The binder covers a patch of the mRNA interferase toxin MqsR where a helix ends, turns through a short loop and leads into another helix. Nonpolar side chains and exposed backbone lie at this turn, with acidic residues nearby. The binder is a helical miniprotein of 87 residues.

Target sequence: MEKNTPHYDLAVIKADVRRLGSKAFTSTAKNDGQILGLNIEEMLTVIFELQGRMLYKSMTTYADHRVWQDVYHINSFGLEIYIKVTYRPGGGPPIISFKEKSQ

Starting binder sequence: DEEVQRAFNEISRDLHRAYREGRLEIKARGRGAEEALEELKREFFRLNDRLQALKEDPSVTAEALRRRTAGFERRVVEKAEELLRRL

This is the structural model for those sequences.
């Protein structure tokens, strides 16, 4: 399923990331950001720069249609960046993907 | 240590900026840039791994960190320039 409105509140995402700091990112996300040339503080900056108008779409995972993913596109640090945010159904910290936006 | 953390943040920012700028410039050359991008990435990760190791060493002072990483940014810039000349 897909929609053009966010599934997760962006203010909540930012509050969680502010609380978690570098722990908001998995090792995979940290490595992907470094491949783009961003350190952890710069990656956090990108998250805090997100705005609602930057939402590309929200969609459910293929494996579980009850789990939503919010996808944002943002231009920052001279890069076109793809960010995906997911929360597990049982709660807990956000799962954040951080990649270069593909053509 | 706050001084070490501040020095690390500044050095890391400059190193990542050098890599990011070089990467963007090489990528803009289009087809044929893939090998150059990999070479630049390898140089950057080699230097960044050394920076991380120094940051994690509790005996390293901020002054020592700055001294032992002096030139890391320049090496990335020079590597990018070398790769661009070959394209």
């Amino acid at each position: 399923m897909e929609k053009n409105t966010p599934h997760y509140d962006l203010a909540v995402i930012k509050a969680d990331v502010r609380r978690l700091g570098s722990k908001a990112f998995t090792s995979t996300a940290k490595n992907d950001g470094q491949i783009l040339g961003l350190n952890i503080e710069e990656m956090l900056t990108v998250i805090f720069e997100l705005q609602g108008r930057m939402l590309y779409k929200s969609m459910t995972t293929y494996a579980d249609h009850r789990v939503w993913q919010d996808v944002y596109h943002i231009n920052s640090f001279g890069l076109e960046i793809y960010i995906k945010v997911t929360y597990r159904p049982g709660g807990g910290p956000p799962i954040i993907s951080f990649k270069e936006k593909s053509q | 240590d706050e001084e070490v953390q501040r020095a690390f943040n500044e050095i890391s920012r400059d190193l990542h900026r050098a890599y990011r700028e070089g990467r963007l410039e090489i990528k803009a050359r289009g087809r044929g840039a893939e090998e150059a991008l990999e070479e630049l990435k390898r140089e950057f990760f080699r230097l960044n791994d050394r920076l991380q190791a120094l940051k994690e060493d509790p005996s390293v002072t901020a002054e020592a960190l700055r001294r032992r990483t002096a030139g890391f940014e320049r090496r990335v810039v020079e590597k990018a320039e070398e790769l661009l000349r070959r394209l």

The binder's first helix supplies most of the interface, laying H16, Y19 and R20 across target residues I35 to N39, while F45 reaches the target from the second helix. Each trial makes a change to the baseline, the best design so far. All structures and effects on binding described here are predicted by computation, and none has been measured.

Trial 1 makes the change H16F, and predicted binding is reduced. The binder's H16 rests against the target loop of G37, L38 and N39. Phenylalanine keeps a flat ring but gives up the polar nitrogens. The variant cannot be placed reliably on the target, so its contacts offer no explanation.

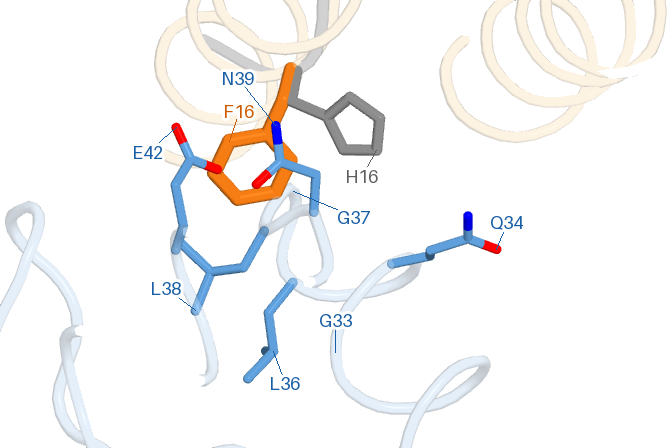
H16F laid onto the baseline pose near target G37, L38 and N39, with the old side chain in gray, the new one in orange and target residues in blue. Here and below, any dashes link polar atoms that lie close in one sampled model; the text goes by what most predictions agree on, which may be fewer bonds.

In trial 2, R23L leaves predicted binding essentially unchanged. R23, on the binder's first helix, forms a salt bridge with target E100, whereas leucine only grazes target I35 and L36. The bridge may be dispensable in this design, or the slight nonpolar contact may offset its loss. The baseline keeps arginine.

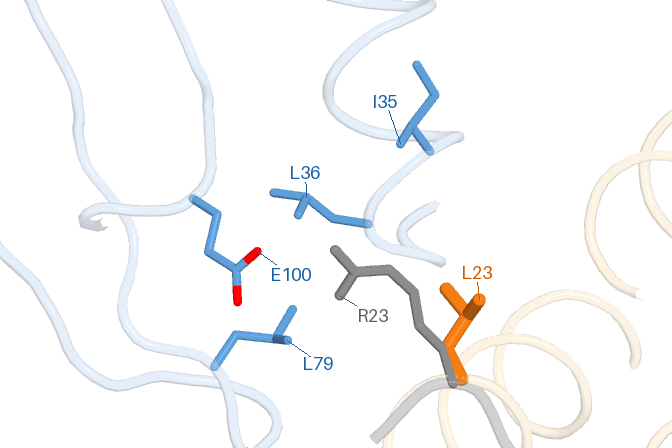
R23L with target I35, L36, L79 and E100.

Trial 3 tests Y19T, which reduces predicted binding. The binder's Y19 lies against target I35 and G37 and makes a hydrogen bond to the I35 backbone. Threonine also carries a hydroxyl, but probably holds it too close to the helix to span the gap. No dependable bound structure emerges.

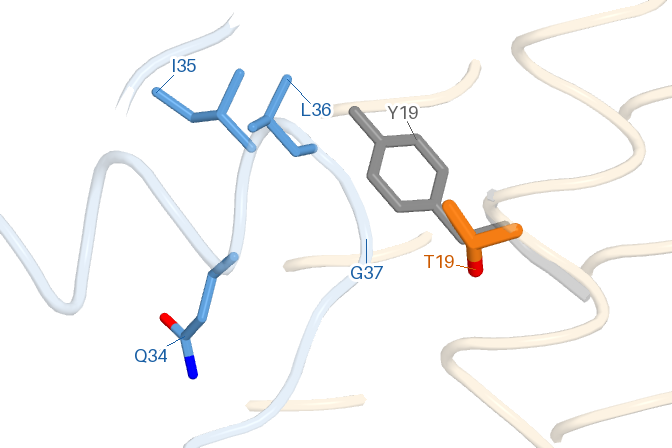
Y19T laid onto the baseline pose beside target I35, L36 and G37.

With R23K in trial 4, predicted binding is reduced. Lysine retains the charge that pairs with target E100, yet the variant's position on the target becomes uncertain. Since uncharged leucine is tolerated here, a lost salt bridge alone cannot explain the result.

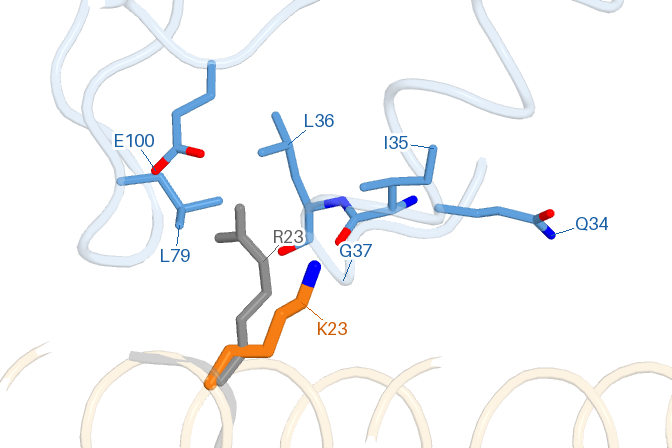
R23K superimposed on the baseline pose near target I35, L36 and E100.

Trial 5 introduces H16I and reduces predicted binding. A branched aliphatic side chain replaces the ring that covers target G37, L38 and N39. Its shape may suit the loop poorly, although there is no trustworthy model of the complex to confirm this.

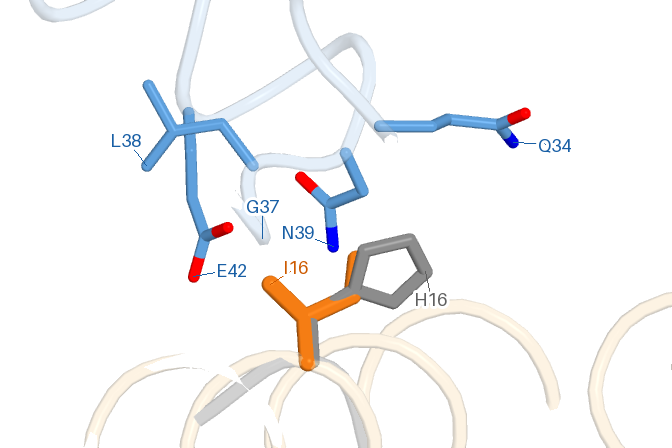
H16I laid onto the baseline pose at target G37, L38 and N39.

The change in trial 6 is R13D, and predicted binding is reduced. R13, on the binder's first helix, only brushes target N39 and E42, and the variant has no clear docking position. One plausible cause is electrostatic, since a negative charge replaces a positive one near the acidic E42.

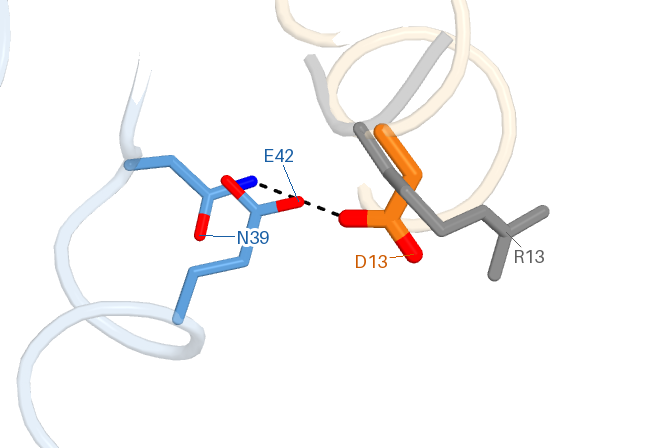
R13D with target N39 and E42.

Trial 7, Y19V, reduces predicted binding. Valine is nonpolar, but has neither tyrosine's reach toward target I35 and G37 nor a hydroxyl for the I35 backbone, and the bound arrangement is left in doubt. Together with threonine, it suggests that short, branched side chains are inadequate here.

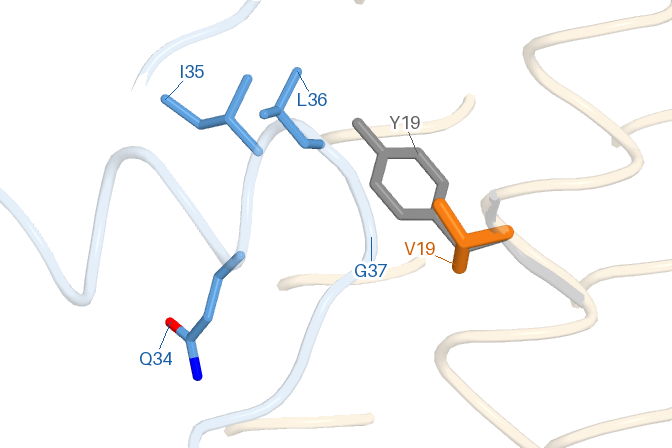
Y19V superimposed on the baseline pose beside target Q34 to G37.

In trial 8 the binder receives S12R, and its predicted binding is reduced. S12, on the first helix, makes a hydrogen bond to target N39. The much longer arginine may be hard to accommodate where serine already reaches its partner, though the variant yields no reliable complex to inspect.

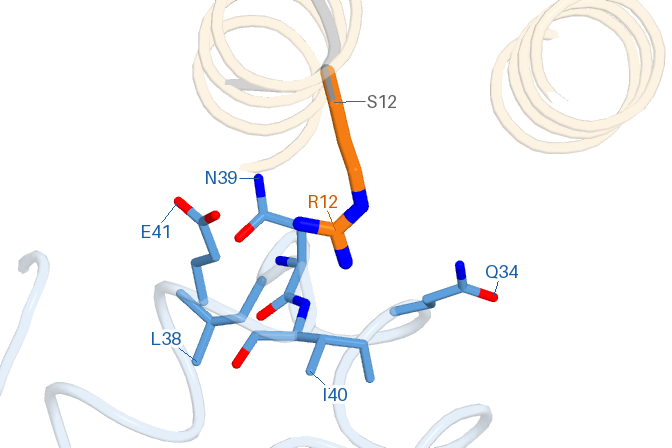
S12R laid onto the baseline pose near target N39, I40 and E41.

Trial 9 makes F45N, with reduced predicted binding as the result. From the binder's second helix, F45 presses against target Q34 and I35. Asparagine is smaller and polar, so it probably cannot cover the same surface. The model finds no convincing placement for this variant.

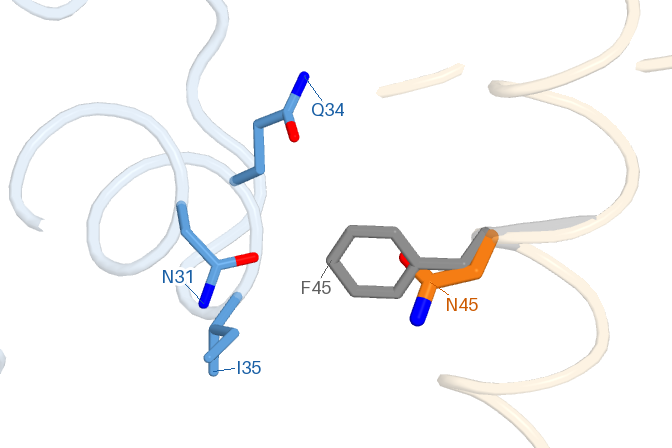
F45N laid onto the baseline pose by target N31, Q34 and I35.

Trial 10 tests S12D, and predicted binding is greatly improved. Aspartate makes a hydrogen bond to target N39, just as serine does, so the contacts alone do not explain the size of the gain. A short side chain with a charged acceptor may form a stronger or better aligned bond, which arginine could not supply. S12D is carried into the baseline.

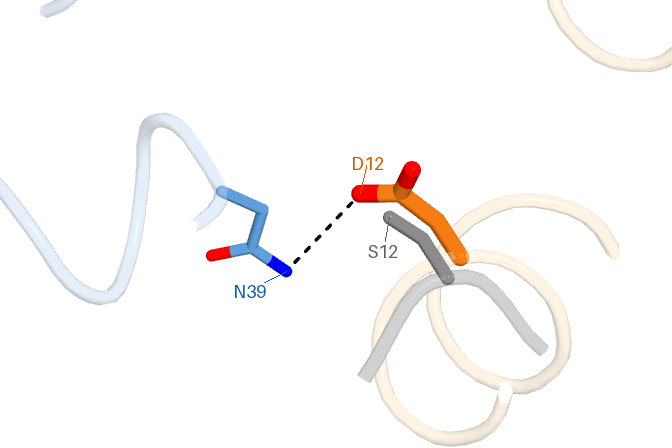
S12D with target N39.

Trial 11 repeats R23K on the new baseline, where predicted binding is greatly reduced. In this design, the binder's R23 bonds to the backbone of target I35 and lies against L36, besides forming its salt bridge with E100. Lysine trades all of this for a hydrogen bond to the L36 backbone. Arginine's broad guanidinium group can apparently join partners that lysine's amine cannot reach together. The earlier tolerance of leucine applies to a design in which R23 is less engaged.

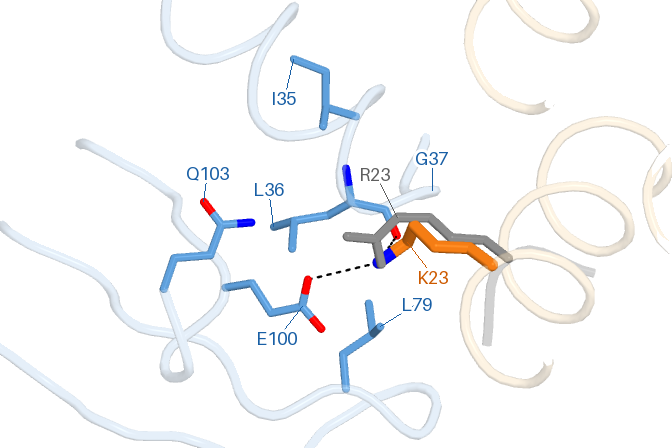
R23K among target I35, L36, G37 and E100.

Trial 12 returns to H16F, now alongside D12, and predicted binding is improved. Phenylalanine keeps the contacts with target G37, L38 and N39 and extends to Q34. Elsewhere, binder K27 settles against target E100 and binder K41 against target I35. The variant differs from that of trial 1 only at position 12, so the effect of H16F depends on that residue. Perhaps D12 steadies the helix enough for the larger ring to be useful. The baseline now carries S12D/H16F.

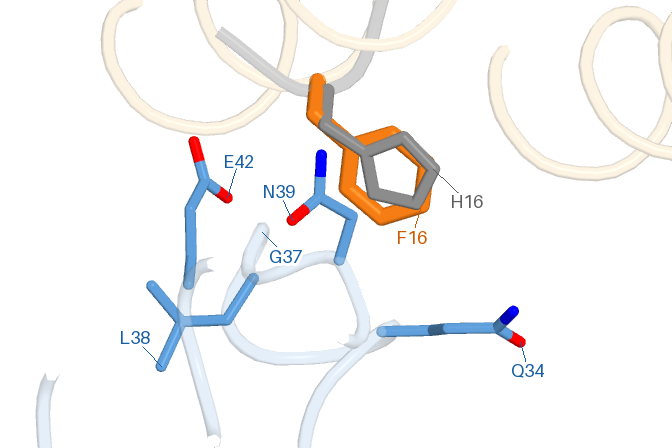
H16F with target Q34, G37, L38 and N39.

Under F45S, in trial 13, predicted binding is reduced. The phenyl ring covers target Q34 and I35, whereas serine scarcely reaches Q34. Binder K41 also loses its contact with I35, and a new contact between binder F44 and Q34 does not make up the difference. As with asparagine, a small polar group seems a poor match for this surface.

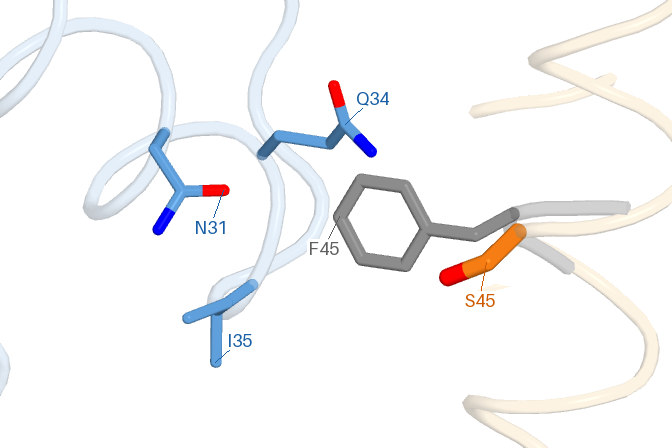
F45S with target N31, Q34 and I35.

Trial 14 introduces F16S, which greatly reduces predicted binding. Close packing against target Q34, G37, L38 and N39 gives way to glancing contact with G37, N39 and E42. The packing that binder K27 and K41 gain in trial 12 disappears too, suggesting that the ring helps seat both helices.

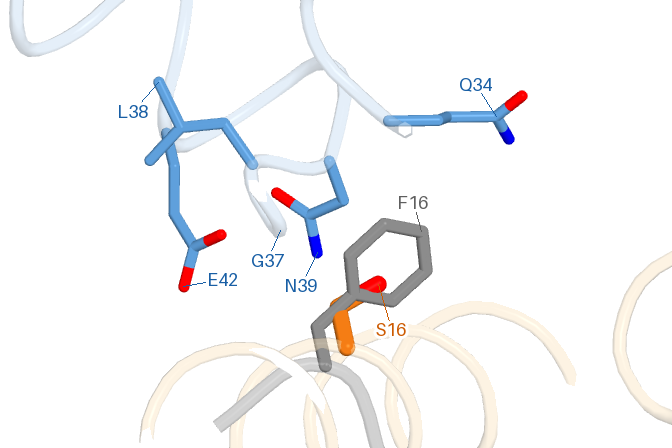
F16S beside target Q34, G37, L38, N39 and E42.

For F16R, in trial 15, predicted binding is reduced. Arginine still lies along target G37 and N39 but gives up Q34 and L38. Binder R20 picks up L38, while binder R23 loses its bond to the I35 backbone and its packing against L36. A long, flexible chain appears to replace part of the ring's surface, consistent with a smaller penalty than serine's.

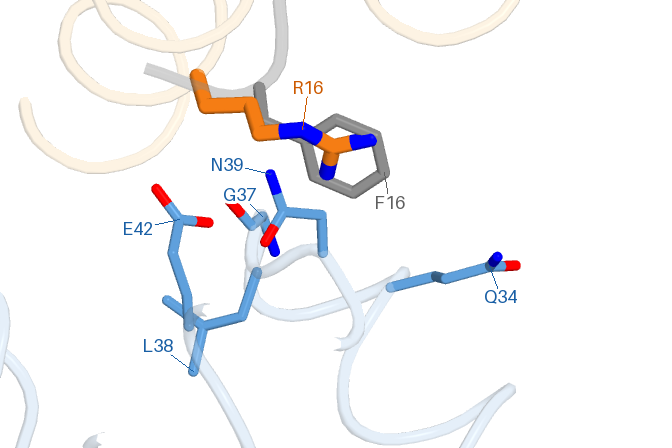
F16R near target Q34, G37, L38 and N39.

Trial 16 makes F44L, and predicted binding is greatly reduced. F44, on the binder's second helix, has only marginal contact with target Q34, yet the leucine variant cannot be docked with any certainty. The direct contact does not explain so large a loss. The ring may instead support the arrangement of the binder's own helices.

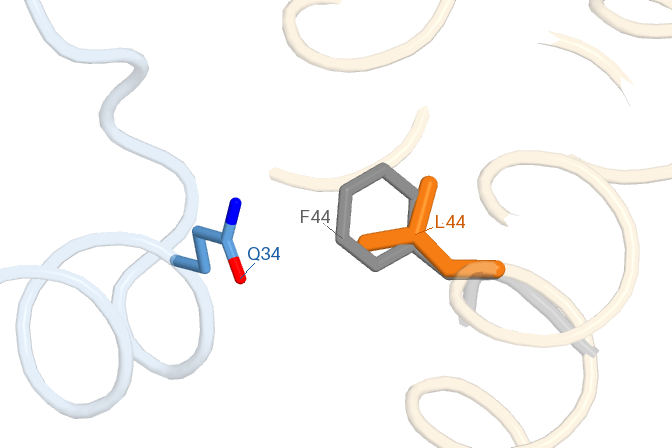
F44L laid onto the baseline pose beside target Q34.

The best design overall is that of trial 12, carrying S12D/H16F. Its predicted binding is greatly improved over the start, and its interface is modelled with confidence.

Final binder sequence: DEEVQRAFNEIDRDLFRAYREGRLEIKARGRGAEEALEELKREFFRLNDRLQALKEDPSVTAEALRRRTAGFERRVVEKAEELLRRL

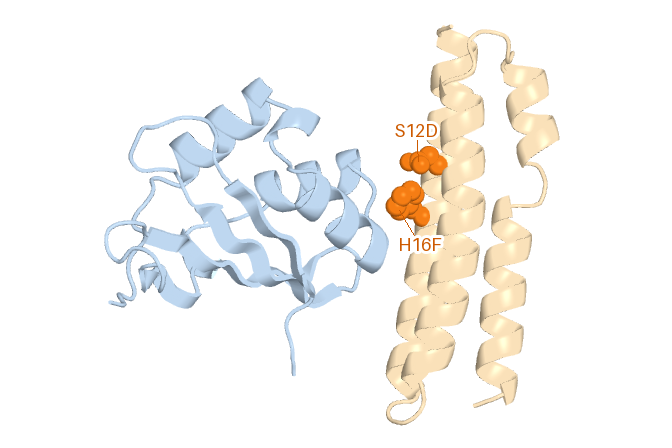
The whole final complex, with the target in pale blue, the binder in pale orange and the changed side chains, D12 and F16, as orange spheres.

The predictions favor a binder that covers target Q34 to N39 with aromatic rings and secures them with polar contacts. At binder position 12 they favor aspartate, hydrogen bonded to target N39, and with that in place, phenylalanine at 16 across the loop. Position 19 is best served by tyrosine, which reaches the target's I35 backbone, and position 45 by a large nonpolar ring against Q34 and I35. Arginine at 23 links the same backbone to target E100.

Other contacts appear in the final model but are not tested by any change. Binder R20 bonds to the target's G37 backbone, lies against F77 and L79 and pairs with E42. Binder L24, K27 and K41 meet target L79, E100 and I35, respectively.

The predictions disfavor small side chains at binder positions 16, 19 and 45, arginine at 12 or 16, and lysine at 23, as well as isoleucine at 16 in the starting design. They also favor keeping R13 and F44 over aspartate and leucine, however little these residues touch the target. Each preference holds for the design in which it is tested, and as H16F shows, a change rejected once can merit another trial after a neighboring position has changed.